Q: The target is an acylphosphatase from an Acidobacteriota bacterium, and the binder is a nanobody. How does the starting design sit on it?
Target sequence: MVARRFLITGQVQEVGYRFFVLRAAARHQVLGTVTNHPDGSVEVIAEGDRQAMADFKNDLATGPMMAEVTDIDETDIPVTGLFRDFRVDH
Starting binder sequence: QVQLVESGGGLVQTGDSLRLSCAASGRTSNIVVMGWFRQAPGKERELVAAIYVRTGETYYADFAKGRFTISRDNAKNMLYLRMSSLKPEDTAVYYCAAKVLLDSGGVLGTKNYWGQGTQVTVSS

In silico complex, binder last:
């Protein structure tokens, strides 16, 4: 079990990115949240298996067809065990 | 580094079917998503459908569900859009697009490549 914070920049809002992330999290059995930030970036907090987290990051970089990801800032964070699912946070 | 060439557009009547094709060439090994967009005069470009190369998972815009089918031939690097029950509202230039995964200097991201488009005109 590992935990990561991803900050995704690029053309990533109003392009279906958060719903794409929900589907990717379900595929990889990752728990956490995805949030739009006012500056146009998207933040993902994720907890899951180490191998699944690497595959999940590749999906974040891919994004839906409408998106264009220019950078992902990844930070190791402590595992909390507090997430029960993966949600869009408003 | 990736070239996309659309074909198959034309003038058709309401209710007709049409199949668009897109040939991909160049460095195609890092293509992760392919899709079709359209742009009608005075409107913004909009996604029609997409297909994810690794999983084969498809996505359709609401207006395309039930009428359009996206598919891909991996061996030929071809992308297709079968359009049925066409309406005048489907009149647009249709663009093929490919999303390429980049891992340069440790920065993971993507870039979209575009074809020049093929015109579809649906008359009443």
């Amino acid at each position: 079990m590992v935990a990561r914070r991803f900050l995704i920049t690029g053309q990533v809002q109003e392009v279906g990115y958060r719903f794409f992330v929900l589907r990717a999290a379900a595929r990889h059995q990752v728990l956490g949240t995805v949030t739009n930030h006012p500056d146009g970036s998207v933040e993902v907090i994720a907890e899951g298996d180490r191998q699944a987290m690497a595959d999940f990051k590749n999906d974040l970089a891919t994004g839906p067809m409408m998106a264009e990801v220019t950078d992902i800032d990844e930070t190791d964070i402590p595992v909390t065990g507090l997430f029960r699912d993966f949600r869009v946070d408003h | 580094q990736v070239q996309l060439v659309e074909s198959g557009g034309g003038l058709v009547q309401t209710g007709d079917s049409l199949r668009l094709s897109c040939a991909a060439s160049g460095r195609t090994s890092n293509i992760v998503v392919m899709g079709w967009f359209r742009q009608a005069p005075g409107k913004e470009r909009e996604l029609v459908a997409a297909i994810y190369v690794r999983t084969g998972e498809t996505y359709y815009a609401d207006f395309a569900k039930g009428r359009f089918t996206i598919s891909r031939d991996n061996a030929k690097n071809m992308l297709y859009l079968r359009m049925s029950s066409l309406k005048p509202e489907d009149t647009a230039v249709y663009y093929c697009a490919a999303k390429v995964l980049l891992d340069s200097g440790g920065v993971l991201g993507t870039k979209n490549y575009w074809g020049q488009g093929t015109q579809v005109t649906v008359s009443s």

A: Residues are numbered sequentially along each chain. Everything said here about structure and binding comes from computation; none of it has been measured. In the model, the binder's V33, A50, F37 and L47 gather around the target's M65, with F37 and L47 also reaching M66. In CDR2, Y52 lies against the target's F20 and T62, R54 pairs with D59, and E57 forms salt bridges with R23 and R27. CDR3 runs along the strand from E68 to I72 and the neighboring helix, using K99, V107, L108, T110 and N112.

Q: Take a double variant, G35T with L108V. G35, in CDR1, only grazes the target's M65, while L108, in CDR3, packs against A61. Does G35T plus L108V weaken or strengthen binding to the target?

A: It weakens it, by a large predicted margin, so the starting design remains the running best. The model no longer places either new side chain with confidence, so there are no new contacts to read. Valine is smaller than leucine and may fill the space by A61 less well, but G35T could equally be responsible.

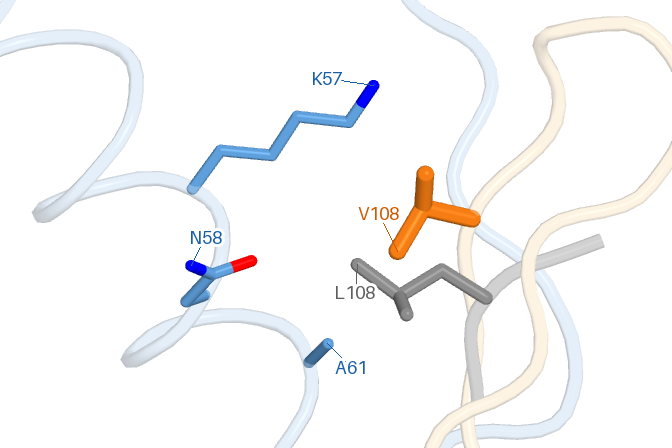
L108V beside the target's K57, N58 and A61, with the old side chain in gray, the new one in orange and the target's residues in blue. Throughout, dashed lines are the polar contacts of just the one model drawn; the text goes by what most predictions agree on, which may be fewer bonds.

Q: Next is Y52R, in CDR2. Y52 packs on the target's F20 and T62. Does the Y52R variant represent an improvement in binding to the target?

A: No, a regression, and a large one by prediction. The starting design stands. The variant's pose is too uncertain to show where R52 goes. A likely reason is that arginine has no aromatic ring to lay against F20, and it adds positive charge to a region that already holds the target's R23 and R27.

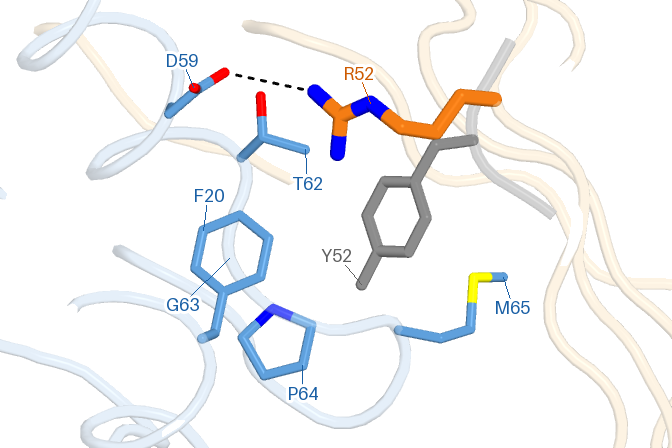
Y52R, shown with the target's F20, D59, T62, G63, P64 and M65.

Q: What about G109E, in CDR3? G109 has no side chain to offer and makes only slight contact with the target's A61 and V69. Could G109E give the binder a tighter hold on the target?

A: No, the predicted hold stays similar, and the replacement isn't kept. E109 finds no lasting contact with the target. Elsewhere, the binder's Y52 gains an H-bond to the backbone of M65, with no clear benefit. The glutamate probably points largely into solvent, where it costs little and earns little.

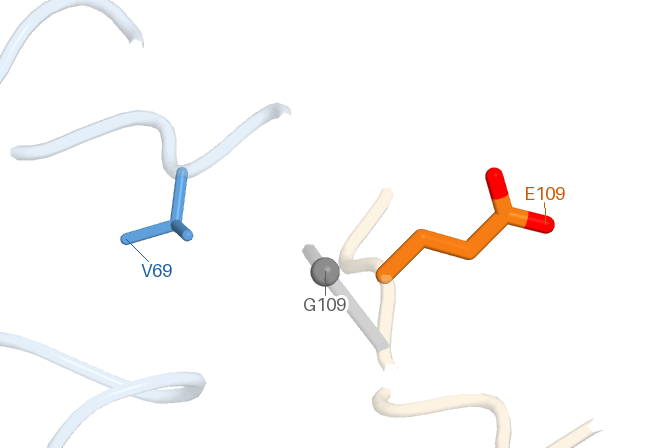
G109E near the target's V69.

Q: Back to position 52, this time with Y52M. The tyrosine is still packed on the target's F20 and T62. Would it be possible for you to tell me how binding shifts, if at all, with the Y52M variant of this binder?

A: It shifts downward, and the predicted drop is again large. Y52 stays. No reliable contacts can be read for M52. Methionine is greasy and uncharged, so charge alone can't explain both results at this position. What arginine and methionine both lack is tyrosine's aromatic ring with its hydroxyl, which is probably what matters here.

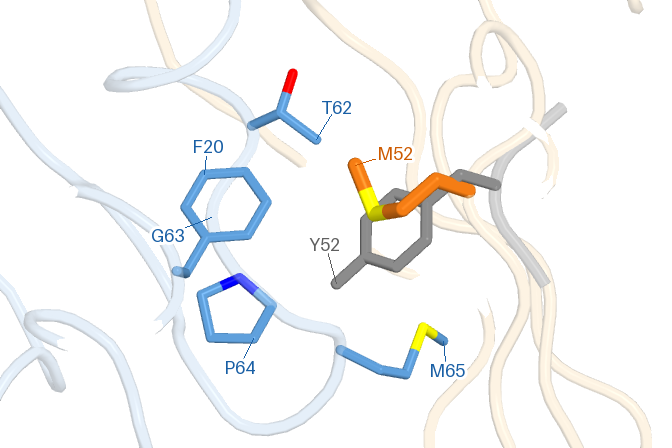
Y52M, drawn with the target's F20, T62, G63, P64 and M65.

Q: A97F puts a large ring at the base of CDR3, where A97 just brushes the target's M65. Would A97F make the binder better?

A: Probably not; it looks worse, and alanine is retained. The model gives no trustworthy position for F97. The likeliest problem is bulk: phenylalanine is far larger than alanine, and the space near M65 is already shared by several binder side chains.

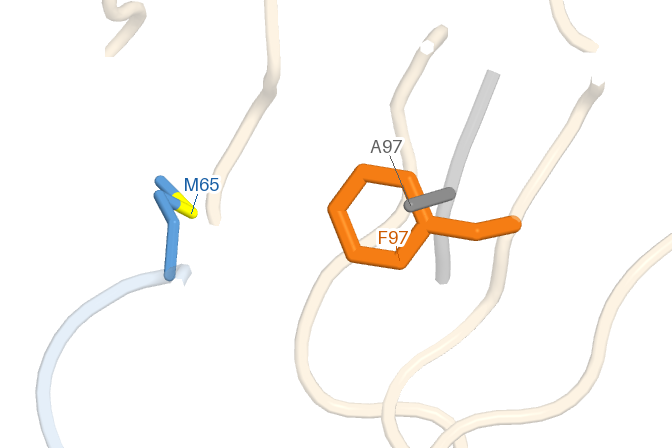
A97F next to the target's M65.

Q: E57D keeps the charge but shortens the side chain. E57, in CDR2, forms salt bridges with the target's R23 and R27. Does E57D weaken or strengthen binding to the target?

A: Neither; it's steady in the predictions, and the running best keeps E57. D57 holds its salt bridge with R27 but loses the one with R23, and the binder's T110 no longer packs on T62. Keeping the negative charge may be enough to preserve most of the interaction, even with a shorter reach.

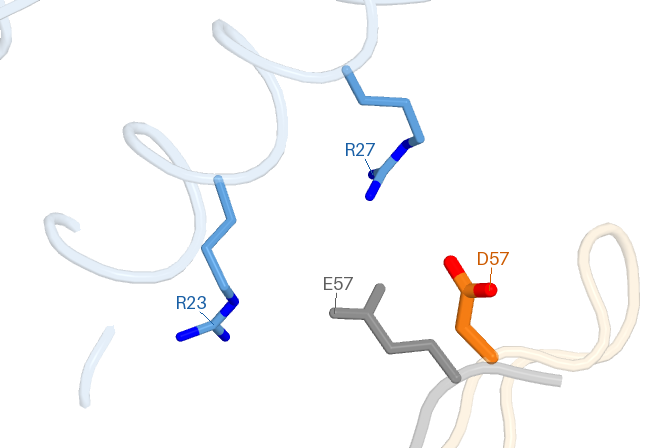
E57D facing the target's R23 and R27.

Q: L101I is a subtle swap in CDR3, where L101 makes only light contact with the target's A61. Does the L101I variant represent an improvement in binding to the target?

A: No; predicted binding is neither better nor worse, so L101 stays. I101 touches A61 just as lightly. The two side chains are equally greasy and similar in size, so little changes.

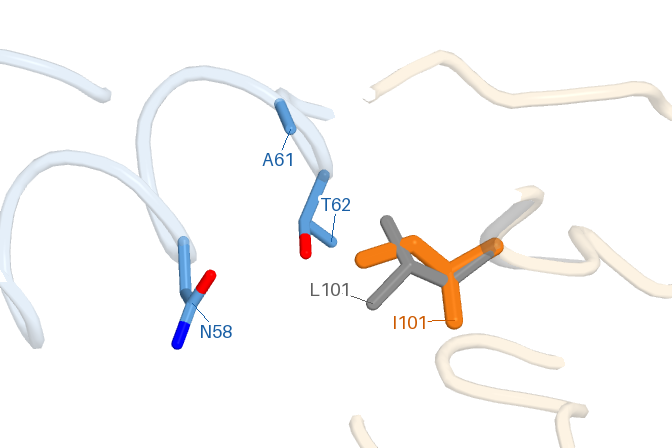
L101I with the target's N58, A61 and T62.

Q: T110 does several jobs in CDR3. It packs on the target's T62, its side chain H-bonds to the backbone of V69, and its own backbone H-bonds to V69's backbone. Could T110V give the binder a tighter hold on the target?

A: No, a looser hold is predicted, and T110 is kept. The new pose is too unsure to list V110's contacts. Valine is close to threonine in size but can't form a side-chain H-bond, so the lost polarity is the probable cause.

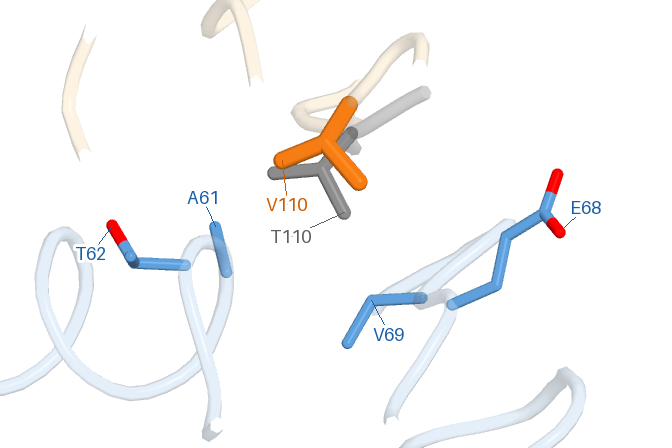
T110V against the target's A61, T62, E68 and V69.

Q: M34E brings a charge into CDR1, where M34 makes only slight contact with the target's M65. Would it be possible for you to tell me how binding shifts, if at all, with the M34E variant of this binder?

A: It doesn't shift noticeably in the predictions, and M34 remains. E34 touches M65 as faintly as methionine did. With so little contact before or after, this position probably contributes little directly.

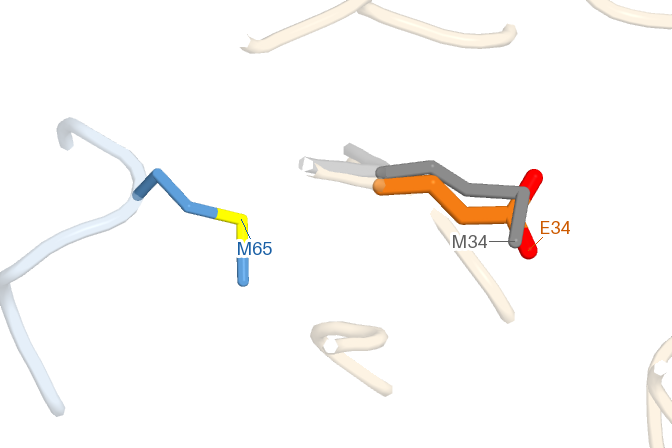
M34E and the target's M65.

Q: L108W tries a large aromatic at position 108, where the leucine packs on the target's A61. Would L108W make the binder better?

A: Probably not; it looks worse, so L108 stays in the running best. W108 has no dependable placement. Tryptophan may simply be too big for the space leucine occupies beside A61.

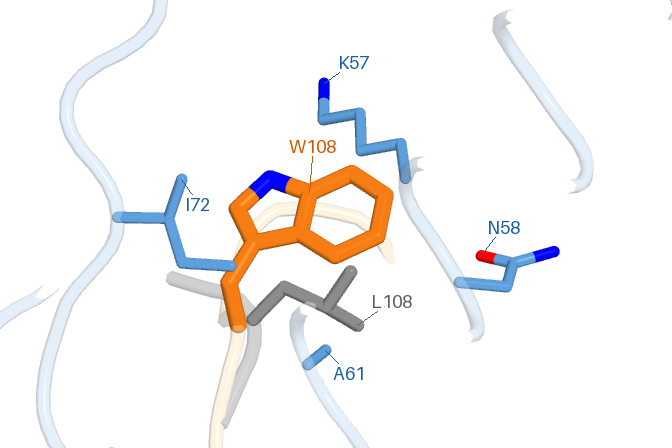
L108W among the target's K57, N58, A61 and I72.

Q: Now a pair, E57I with T110E. E57 bridges to the target's R23 and R27; T110 packs on T62 and H-bonds to V69 through both side chain and backbone. Does E57I plus T110E weaken or strengthen binding to the target?

A: It weakens it, with a large predicted loss, and neither replacement is kept. Neither new side chain can be placed with confidence. Isoleucine can't pair with the two arginines, and E110 would bring negative charge close to the target's E68. Either could hurt, and this variant can't divide the blame.

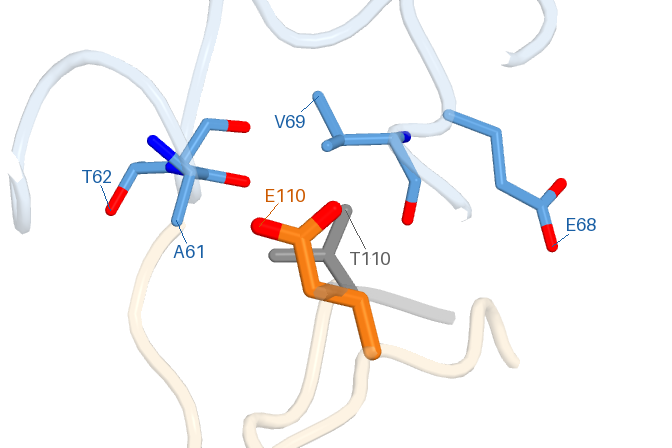
T110E from the paired variant, laid onto the earlier design's pose, with the target's A61, T62, E68 and V69.

Q: Another pair in CDR3 is V107T with T110N. V107 packs on the target's D71, and T110 has the same contacts with T62 and V69 as before. Does the V107T plus T110N variant represent an improvement in binding to the target?

A: Yes, an improvement, and a large one by prediction. Both replacements carry forward into a new running best. T107 still packs on D71. N110 keeps the backbone pairing with V69, while its side chain now H-bonds to the backbone of A61 and T62. The binder's Y52 gains an H-bond to G63's backbone, and L101 now packs on A61. In exchange, K99 loses an H-bond to P64, and N112 loses its H-bond to M65. Asparagine's polar side chain plausibly helps, but the two replacements were never separated.

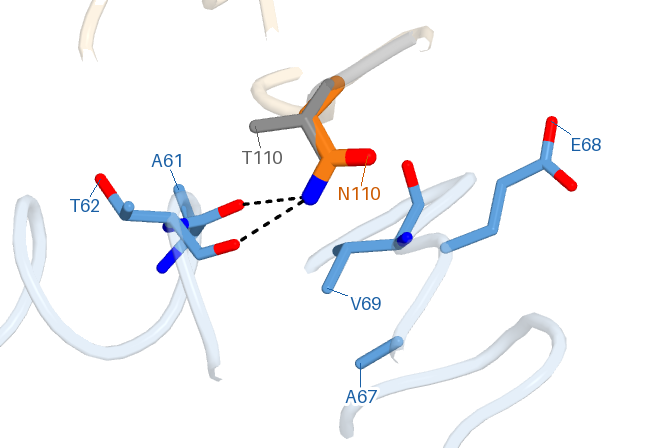
T110N with the target's A61, T62, A67, E68 and V69.

Q: In this new running best, N112, in CDR3, has only slight contact with the target's M65. Could N112L give the binder a tighter hold on the target?

A: Yes, a tighter hold is predicted, and L112 joins the running best. It packs on M65, a natural match of two greasy side chains. The binder's Y52 also H-bonds to the backbone of M65, and K99 to the backbones of T62 and P64.

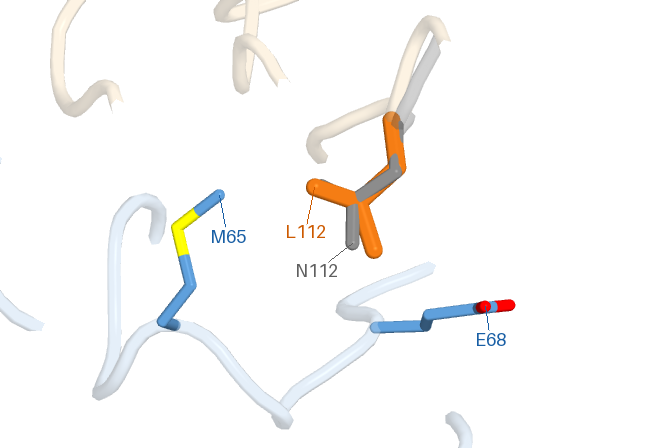
N112L beside the target's M65 and E68.

Q: L101I deserves a second look, because L101 now packs properly on the target's A61. Would it be possible for you to tell me how binding shifts, if at all, with the L101I variant of this binder?

A: It doesn't shift in any clear way by prediction, so leucine stays. I101 packs on A61 as well, and the two similar greasy side chains again seem interchangeable.

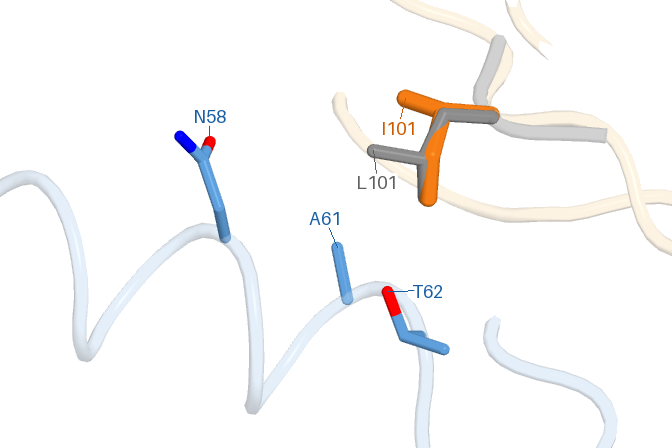
L101I in the updated design, with the target's N58, A61 and T62.

Q: Position 109 comes up again with G109Y. The glycine still makes only slight contact with the target's A61 and V69. Would G109Y make the binder better?

A: Probably, yes; the predicted gain is plain, and Y109 is carried forward. The tyrosine packs on T70, where E109 had found no steady contact. L101 also packs on N58, and N110 H-bonds to the backbone of A67. A large, uncharged aromatic probably gives this position a surface to share with the strand.

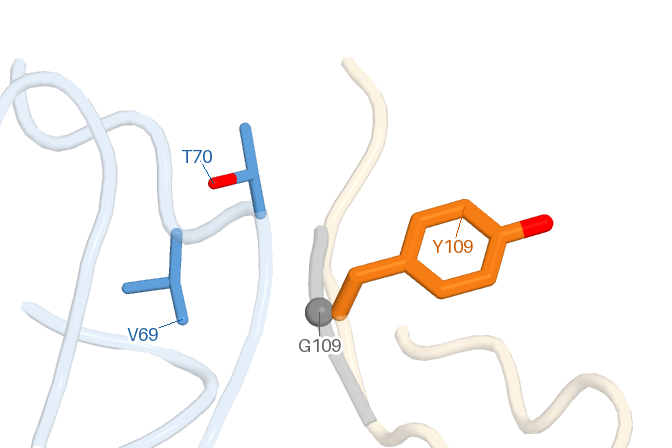
G109Y over the target's V69 and T70.

Q: Consider A50P, in CDR2, where A50 packs on the target's M65. Does A50P weaken or strengthen binding to the target?

A: Neither; it's steady in the predictions, and A50 stays. P50 still packs on M65, though the binder's L47 no longer packs on M66. Both residues are small and nonpolar, which may be why the swap matters little.

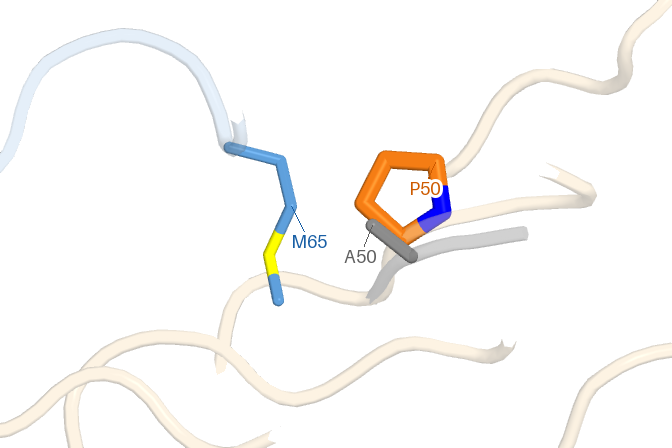
A50P at the target's M65.

Q: Which design stands as the overall best?

A: It is the one carrying V107T, G109Y, T110N and N112L, predicted to bind far better than the starting design.
Final binder sequence: QVQLVESGGGLVQTGDSLRLSCAASGRTSNIVVMGWFRQAPGKERELVAAIYVRTGETYYADFAKGRFTISRDNAKNMLYLRMSSLKPEDTAVYYCAAKVLLDSGGTLYNKLYWGQGTQVTVSS

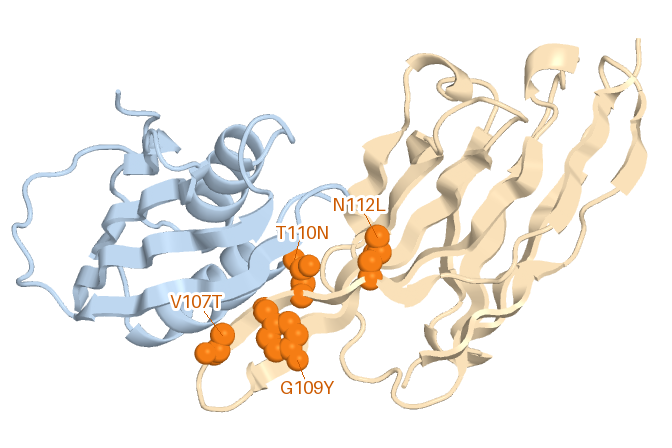
The whole final complex, with the target in pale blue, the binder in pale orange and the side chains that differ from the start as orange spheres.

Q: So what does this target want from a binder?

A: The predictions favor a greasy patch around the target's M65 and M66, built from V33, F37, L47 and a small residue at 50, with leucine at 112 adding to it. They favor tyrosine at 52, against F20 and T62; arginine and methionine both fare much worse there. A negative charge at 57 suits R23 and R27, and aspartate serves about as well as glutamate. R54 pairs with D59, and K99 reaches backbone along the loop, though neither was varied.

Along the strand, position 110 appears to want a polar, uncharged side chain. Valine does worse there, while asparagine appears in the largest gain, though alongside V107T. Tyrosine suits 109, where glutamate adds nothing clear. Leucine looks best at 108: tryptophan is worse, and valine was tried only alongside G35T. At 101, leucine and isoleucine are equivalent.

What to avoid, on these predictions, is bulk at 97, loss of the tyrosine at 52, and loss of side-chain H-bonding at 110. Removing the negative charge at 57 is also a risk, though it was tested only together with T110E.